Designing a nanobody against a DUF4258 domain-containing protein

The target was a DUF4258 domain-containing protein from Cytophagales: MNCKKVTYRLHAVEQMFKRNITQPEVDAVINKGETITEYPNDKPYPSVLRLGFVHSRPIHIVVAQDETGECFIVTAYEPSVFIWEADFKTKKR

The starting nanobody, numbered sequentially and not by an antibody scheme, was: QVQLVESGGGLVQAGGSLRLSCAVSGRTSNILAVGWFRQAPGKEREFVATILWSGDRTLYADSVKGRFTISRDTAKNMVFLQMNSLKIEDTALYYCAVYRYDSYDDKYPDLGVDYWGQGTQVTVSS

Computed backbone of the complex, before any changes:
């Protein structure tokens, strides 16, 4: 995913702090991760869910991108096995 | 934008039952899960139960297992909490909560909540 600039929304910063997710980890998921879901109707800009692994830790980020290529971190979290299969990209039934 | 309206709270004797309802409206197409949280006076808000919007998977706090049942009616965009065998410690303000993303977290279940209701009071008397 090619971001001209990455901006963090305030709630995403709080989530990262409480979950001990760092900016380098988010950058790794943006650059080397995989898009597993699209949210084309998200406002104000469409967003995607990206999965990456950093030191074997699965990380999901929701990132929006505007028409100029600027990216906005909406949320960042470690995916729960309550929701996700062991690949962390397939939802449990 | 999603709107949540809780109802069904009230005063009940210990051992009794109540059924809470949460009406979910607005942009519901990307809702992952709906849950219930509660907050007693002087305590932090705590997780009660959650149900996947697109399926039947449920999760309960240990303190309510076997007594509370979460369910949903997808045709009406409603979620319910059936509370049986109520105890004085169940007295709290009960909040409906929506997860728009798959962001539920076992350690911080409230952190991924995107929308909160205003709450409905449940008071259990002896």
């Amino acid at each position: 995913m090619n971001c001209k600039k990455v901006t963090y929304r305030l709630h995403a910063v709080e989530q990262m702090f409480k979950r001990n997710i760092t900016q380098p980890e988010v950058d790794a998921v943006i650059n080397k991760g995989e898009t597993i879901t699209e949210y084309p109707n998200d406002k104000p800009y469409p967003s995607v869910l990206r999965l990456g692994f950093v030191h074997s830790r699965p990380i999901h980020i929701v990132v929006a991108q505007d028409e100029t290529g600027e990216c906005f971190i909406v949320t960042a979290y470690e995916p729960s096995v309550f929701i996700w299969e062991a690949d962390f990209k397939t939802k449990k039934r | 934008q999603v709107q949540l309206v809780e109802s069904g709270g009230g005063l009940v004797q210990a051992g009794g039952s109540l059924r809470l309802s949460c009406a979910v409206s607005g942009r519901t197409s990307n809702i992952l899960a709906v849950g219930w949280f509660r907050q007693a006076p002087g305590k932090e808000r705590e997780f009660v139960a959650t149900i996947l919007w697109s399926g039947d998977r449920t999760l309960y706090a240990d303190s309510v297992k076997g007594r509370f049942t979460i369910s949903r009616d997808t045709a009406k965009n409603m979620v319910f909490l059936q509370m049986n065998s109520l105890k004085i410690e169940d007295t709290a303000l009960y909040y409906c909560a929506v997860y728009r993303y798959d962001s539920y977290d076992d350690k911080y279940p409230d952190l991924g909540v995107d929308y909160w209701g205003q709450g409905t009071q449940v008071t259990v008397s002896s």

All structures and binding outcomes here were predicted by computer, not measured.

The first mutant was R57S+R100T. The nanobody's R57, in CDR2, hydrogen-bonded to the backbone of target F82 and lay against target K92 and R93, while its R100, in CDR3, formed a salt bridge with target D42. In simulations of the complex, this mutant was predicted to bind far less favorably than the starting design. No reliable pose emerged. Losing either arginine's contacts could have been responsible.

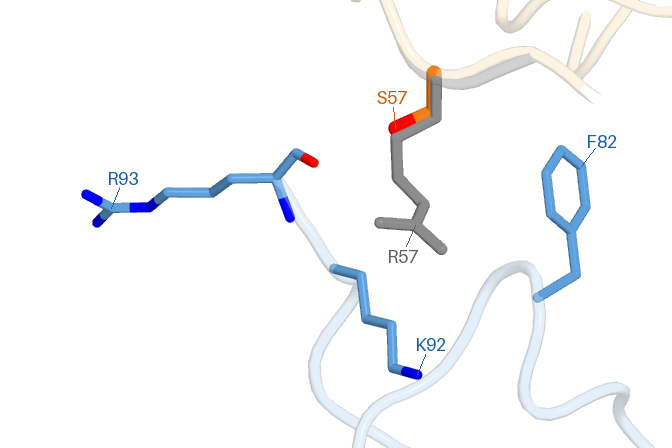
R57S overlaid on the earlier pose near target F82, K92 and R93, with the old side chain gray, the new one orange and target residues blue. Each close-up shows one of several predicted models, with close polar atoms joined by dashes; the text goes by what most predictions agree on, which may be fewer bonds.

G112S changed a CDR3 glycine that only grazed Q15 and R19 on a target helix. Carrying it, the nanobody was probably a weaker binder than the starting design. Its placement was uncertain, and such faint original contacts explain little, though the loop may have needed glycine's small size or flexibility.

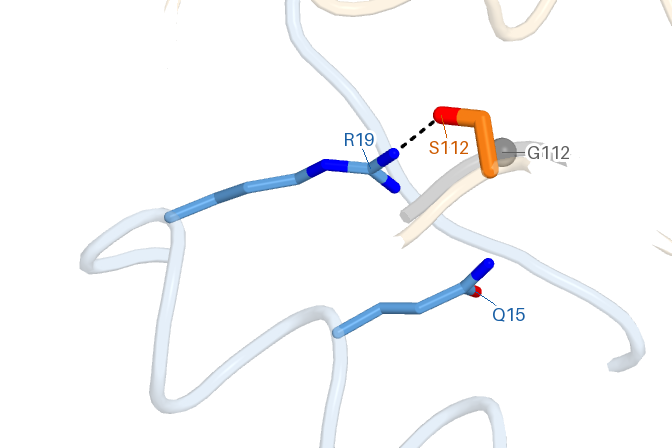
G112S beside target Q15 and R19.

R100M+G112D replaced the arginine paired with target D42 and the glycine near target Q15 and R19. The pair tended to worsen predicted binding relative to the starting design. An aspartate might in principle have paired with target R19, but there was no dependable structure to show it, and methionine could not have kept the salt bridge.

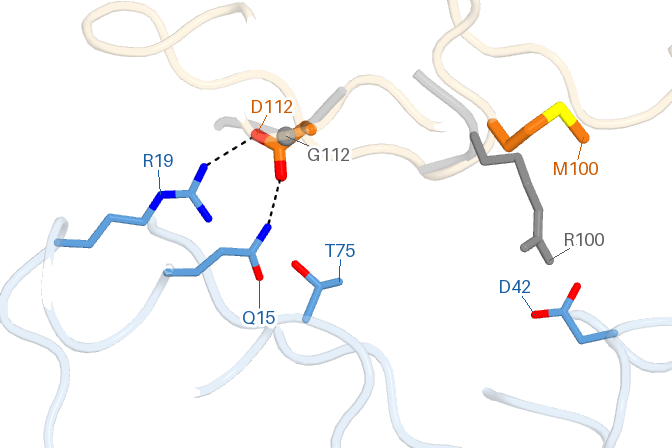
R100M+G112D with target Q15, R19, D42 and T75.

D102Y altered a CDR3 aspartate that made a backbone hydrogen bond to target Y77 and rested against target I83 and W84. For this mutant, binding probably deteriorated sharply from that of the starting design. The complex could not be modelled with confidence, and one possibility is that the ring was too bulky for the site.

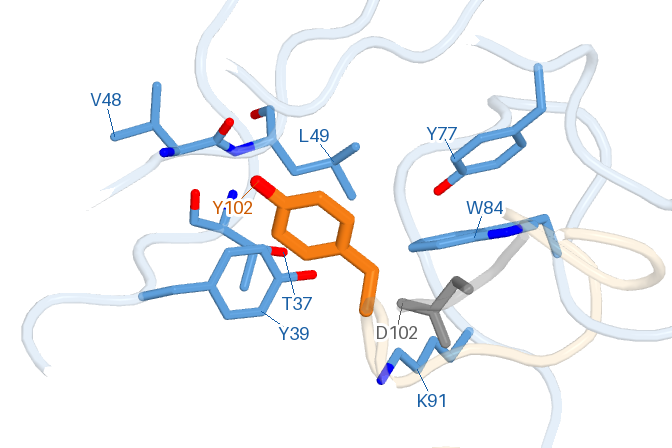
D102Y overlaid on the earlier pose, with target residues including Y39, Y77 and W84.

N30W+Y101T enlarged a CDR1 residue that brushed target D42 and shrank a CDR3 tyrosine that touched target Y39, V62 and T75 and hydrogen-bonded to D42. In the predictions, this seemed to hurt binding badly compared with the starting design. No trustworthy pose was found. Losing the well-connected tyrosine is the likelier cause, although the tryptophan may have contributed.

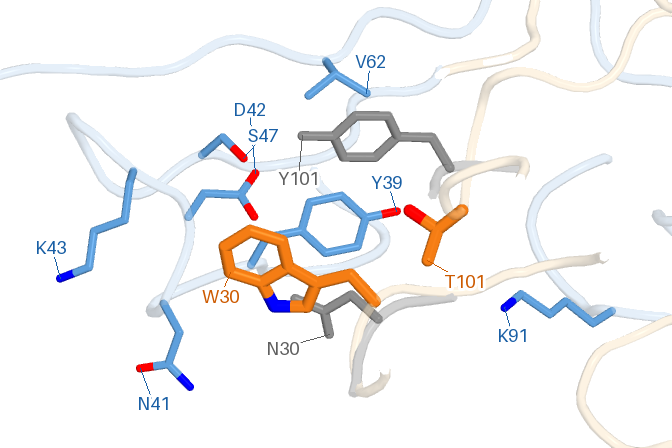
N30W+Y101T overlaid on the earlier pose, with target residues including Y39, D42 and V62.

R57Y+D102Y put tyrosines in place of the arginine beside target F82, K92 and R93 and the aspartate beside target Y77, I83 and W84. The mutant was predicted to bind less favorably than the starting design. The drop was smaller than with D102Y alone, but with neither complex reliably placed, contacts could not explain the difference.

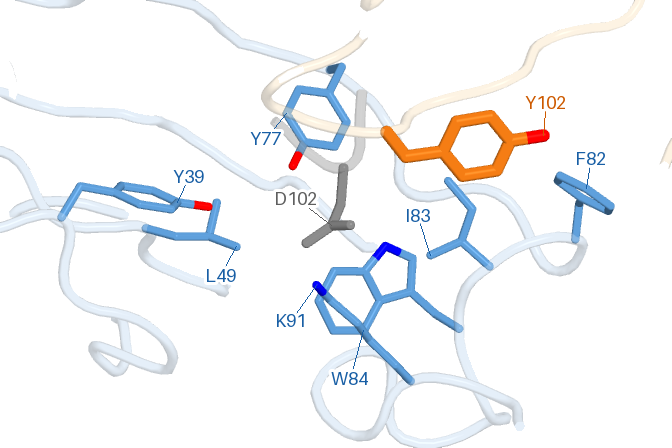
D102Y overlaid on the earlier pose, with target residues including Y77, F82, I83 and W84.

S103G+Y104F changed neighbors in CDR3. The serine made a backbone hydrogen bond to target R19, and the tyrosine just reached target S80. With these mutations, the nanobody was probably a stronger binder than the starting design, and both were carried forward in the best design so far.

The new G103 only skimmed target R19, Y77 and I83, while F104 made a backbone hydrogen bond to target S80. Elsewhere, nanobody N30 gained contact with target Y39, and nanobody L52 with target I83 and K92. A more flexible loop bearing a less polar ring may have let the whole binding face settle, though neither mutation was tested alone.

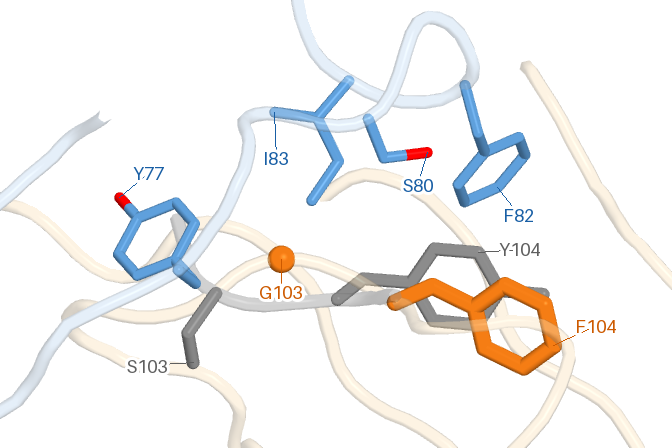
S103G+Y104F with target Y77, S80, F82 and I83.

L59F+D102N changed a CDR2 leucine resting on target F82, along with the CDR3 aspartate. By now that aspartate hydrogen-bonded to target Q15 and T75, formed a salt bridge with target R19 and touched target Y77. This combination was predicted to worsen binding greatly relative to the best design so far. It gave no convincing pose, so crowding by the new ring and loss of the salt bridge both remained possible causes.

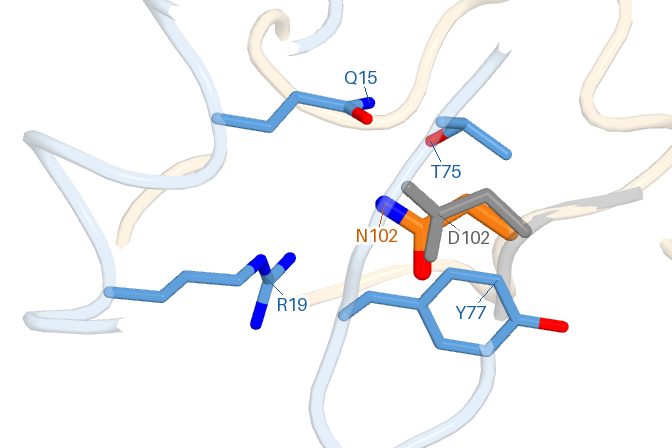
D102N among target Q15, R19, T75 and Y77.

R100I swapped the arginine bridging to target D42 for a branched hydrophobic residue. Binding probably deteriorated compared with the best design so far. The nanobody adopted a different pose, in which I100 had no lasting contact with the target. This suggests that the arginine had helped orient the nanobody at this stage.

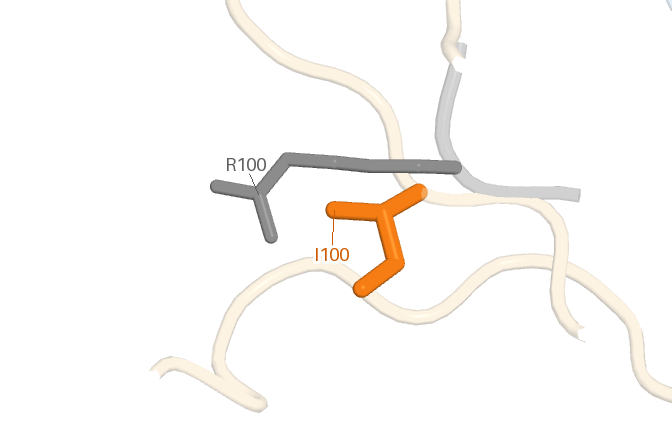
R100I with the earlier nanobody overlaid on the new pose and no target residue close enough to draw.

L59M exchanged the leucine lying against target F82 for methionine. It seemed to help predicted binding over the best design so far, and was kept alongside S103G+Y104F. M59 touched the same target residue, so the contacts alone do not explain the gain. Its flexible, unbranched chain may have fitted the ring more comfortably.

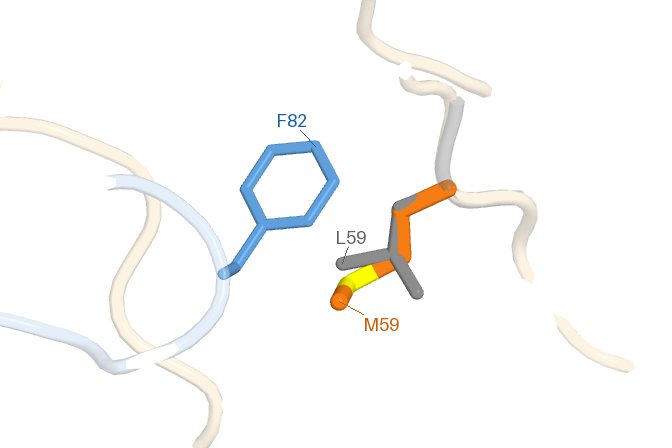
L59M beside target F82.

R57W placed a large aromatic residue where arginine had hydrogen-bonded to the backbone of target F82 and run alongside target K92 and R93. In simulations, the mutant was predicted to bind much less favorably than the best design so far. It could not be placed reliably. Tryptophan removed a positive charge near target K92, but probably could not reproduce arginine's reach and hydrogen bonding.

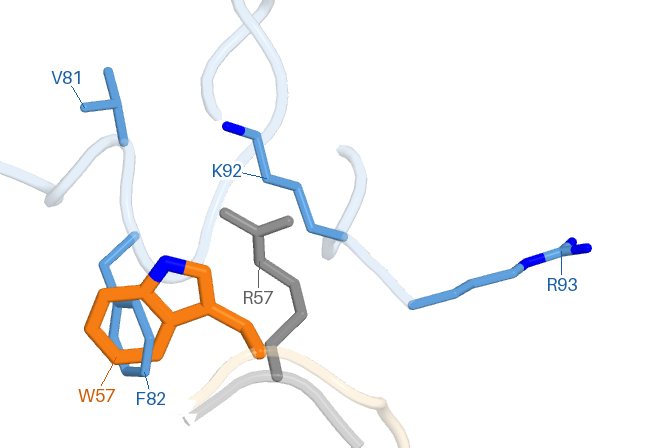
R57W overlaid on the earlier pose near target V81, F82, K92 and R93.

R57S, this time alone, shortened the same arginine beside target F82, K92 and R93. Carrying it, the nanobody was probably a far weaker binder than the best design so far. Again the pose was unresolved. With both small and large replacements faring poorly, arginine's contacts appeared to outweigh any repulsion from the target's lysine.

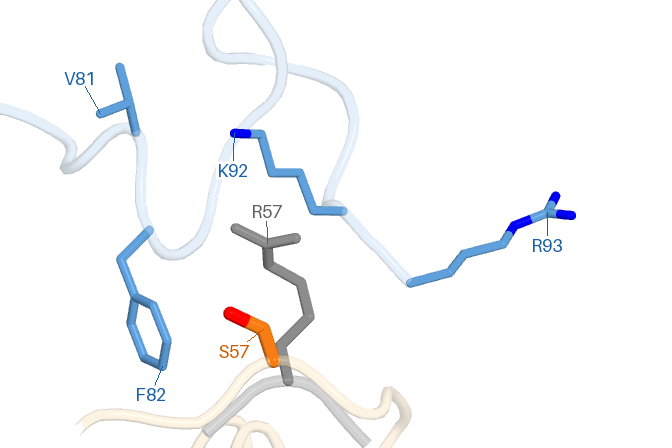
R57S overlaid on the earlier pose near target V81, F82, K92 and R93.

T58L+L111E changed a CDR2 threonine at the edge of target F82 and a CDR3 leucine lying along the target helix. That leucine touched target E14, Q15, K18 and R19 and made a backbone hydrogen bond to target H11. Together, the mutations tended to make computed binding far worse than that of the best design so far.

L58 still hardly reached target F82. E111 made a backbone hydrogen bond to target Q15 and leaned only on target K18. Nanobody Y108 lost its contact with that lysine, and nanobody Y101 lost a backbone hydrogen bond to target Y77. The contacts point toward L111E without isolating it. Charged side chains have long hydrocarbon stems, which leucine may have covered better than glutamate did.

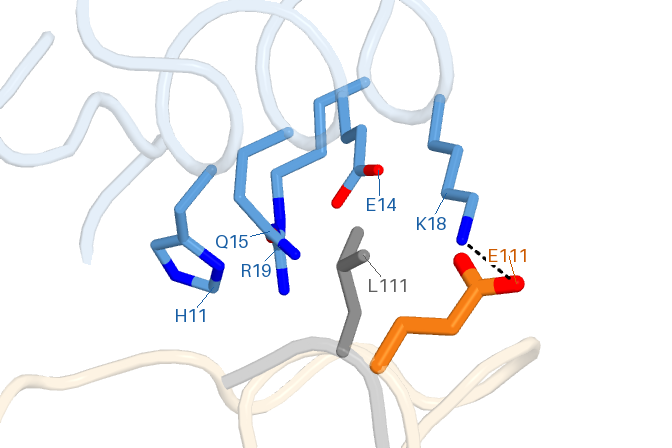
L111E with target H11, E14, Q15, K18 and R19.

R100K+L111N retained a positive charge at the position paired with target D42 and replaced the leucine on the target helix with a polar residue. Binding probably fell far below that of the best design so far. No credible pose resulted. Asparagine may have given up leucine's packing, or lysine may have been a poor geometric substitute for arginine.

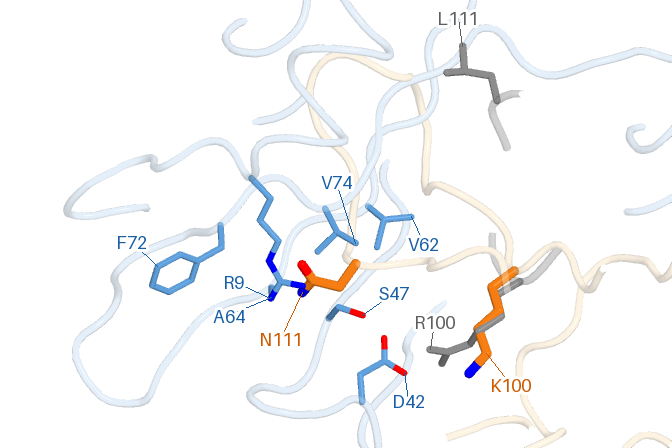
R100K+L111N overlaid on the earlier pose, with target residues including R9, D42 and V62.

L52I+D102N changed a CDR2 leucine touching target F82 and I83, and the aspartate that paired with target R19 and rested on target Y77. The pair seemed to help modelled binding relative to the best design so far, and both mutations were kept.

I52 contacted target F82, I83, K92 and R93. N102 hydrogen-bonded to target H11 and T75, lay against Q15 and made a backbone hydrogen bond to R19. Nanobody L32 shifted from target I83 and K91 to W84, nanobody S54 and F104 gained packing against target K91 and S80 respectively, and nanobody Y101 left target T75. A broader set of contacts may have repaid the lost salt bridge. D102N had fared badly alongside L59F, so either that phenylalanine caused the earlier drop or the asparagine's value depended on its surroundings.

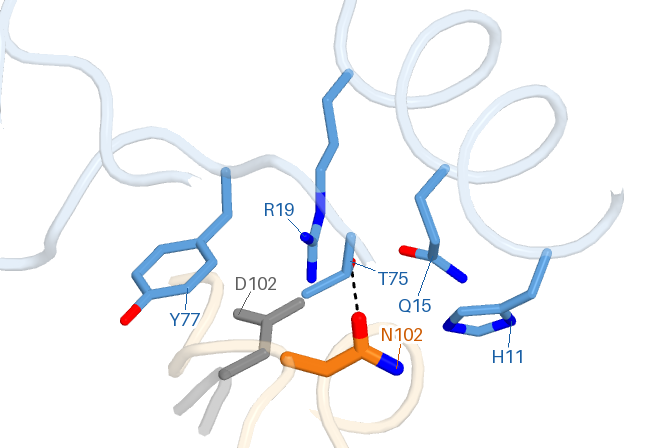
D102N among target H11, Q15, R19, T75 and Y77.

R27S+T58F replaced a CDR1 arginine that lay against target N41 and hydrogen-bonded to its backbone, near the like-charged target K43. It also enlarged the threonine grazing target F82. The mutant was computed to bind far less favorably than the best design so far.

S27 made no persistent contact, and F58 still only brushed target F82. Nanobody N102 lost its backbone bond to target R19, and the recent packing gains of nanobody S54 and F104 disappeared, although its L32 and Y101 recovered some earlier contacts. The arginine may have been an anchor, but a contribution from T58F cannot be excluded.

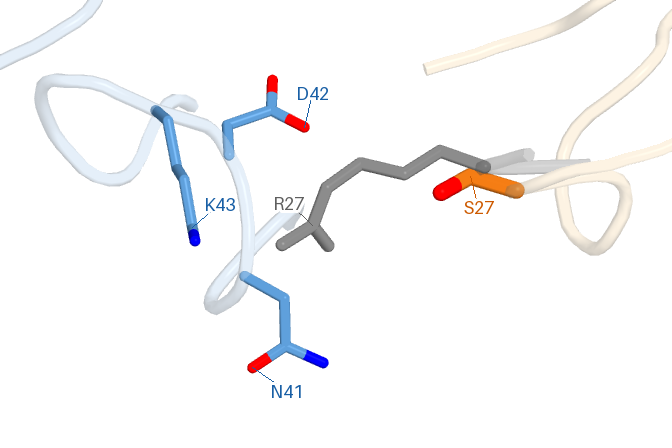
R27S near target N41, D42 and K43.

D56N+G103S changed a CDR2 aspartate whose backbone hydrogen-bonded to that of target R93, and restored serine where glycine lightly touched target R19 and Y77. Binding probably weakened relative to the best design so far. N56 scarcely reached target R93, while S103 pressed against target Y77. Nanobody F104 stopped packing against target S80, although nanobody L32 gained contact with target K91 and L111 gained a backbone bond to target Q15. Losing a negative charge beside the target's basic tail, or stiffening CDR3, could account for the result.

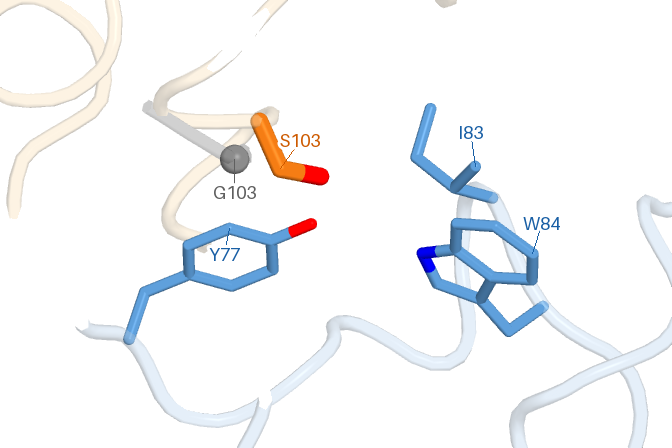
G103S with target Y77, I83 and W84.

F104K put lysine in place of the CDR3 ring nestled against target S80, F82 and I83. It was predicted to worsen binding severely compared with the best design so far. There was no reliable pose to inspect, but a charged side chain was likely a poor match for this largely hydrophobic patch.

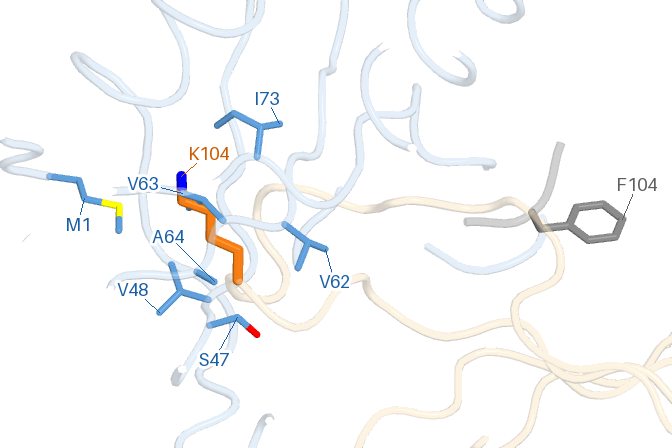
F104K overlaid on the earlier pose, with target residues including V48, V62 and I73.

The best design overall carried L52I+L59M+D102N+S103G+Y104F. It had a confidently modelled interface and was predicted to bind far better than the starting nanobody.

Its sequence was: QVQLVESGGGLVQAGGSLRLSCAVSGRTSNILAVGWFRQAPGKEREFVATIIWSGDRTMYADSVKGRFTISRDTAKNMVFLQMNSLKIEDTALYYCAVYRYNGFDDKYPDLGVDYWGQGTQVTVSS

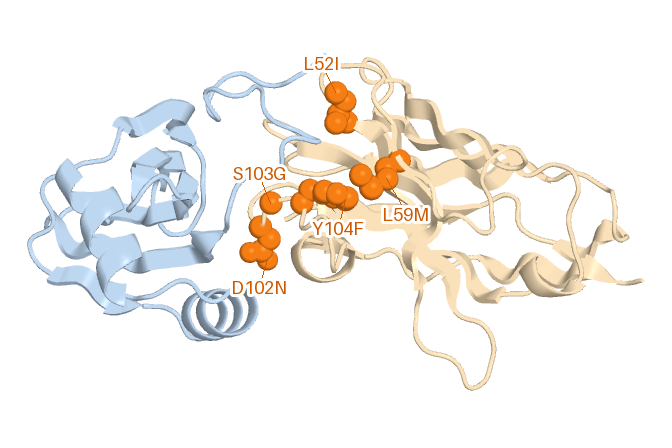
The whole final complex, with the target pale blue, the nanobody pale orange and side chains that differ from the start as orange spheres.

The predictions favored a binder that surrounded the target's F82, I83 and W84 loop with mostly hydrophobic side chains, here L32, T50, I52, M59 and F104. Between the target's helix and strands, they favored the binder's aromatic Y101 against target Y39 and D42, followed by a compact hydrogen-bonding residue at 102 and glycine at 103. Along the helix, they favored a hydrophobic residue at binder position 111 and glycine at 112. Binder R57 and probably R27 were worth keeping for their hydrogen bonds to the target backbone, despite nearby positive charges. Every mutant replacing binder R100 also lost ground, although its salt bridge was not among the final contacts.

The predictions argued against replacing those arginines, or putting tyrosine at 102, lysine at 104 or anything larger than glycine at 112. They also disfavored shrinking Y101, neutralizing D56 and making position 111 polar, though those lessons rested on paired mutations and were less certain.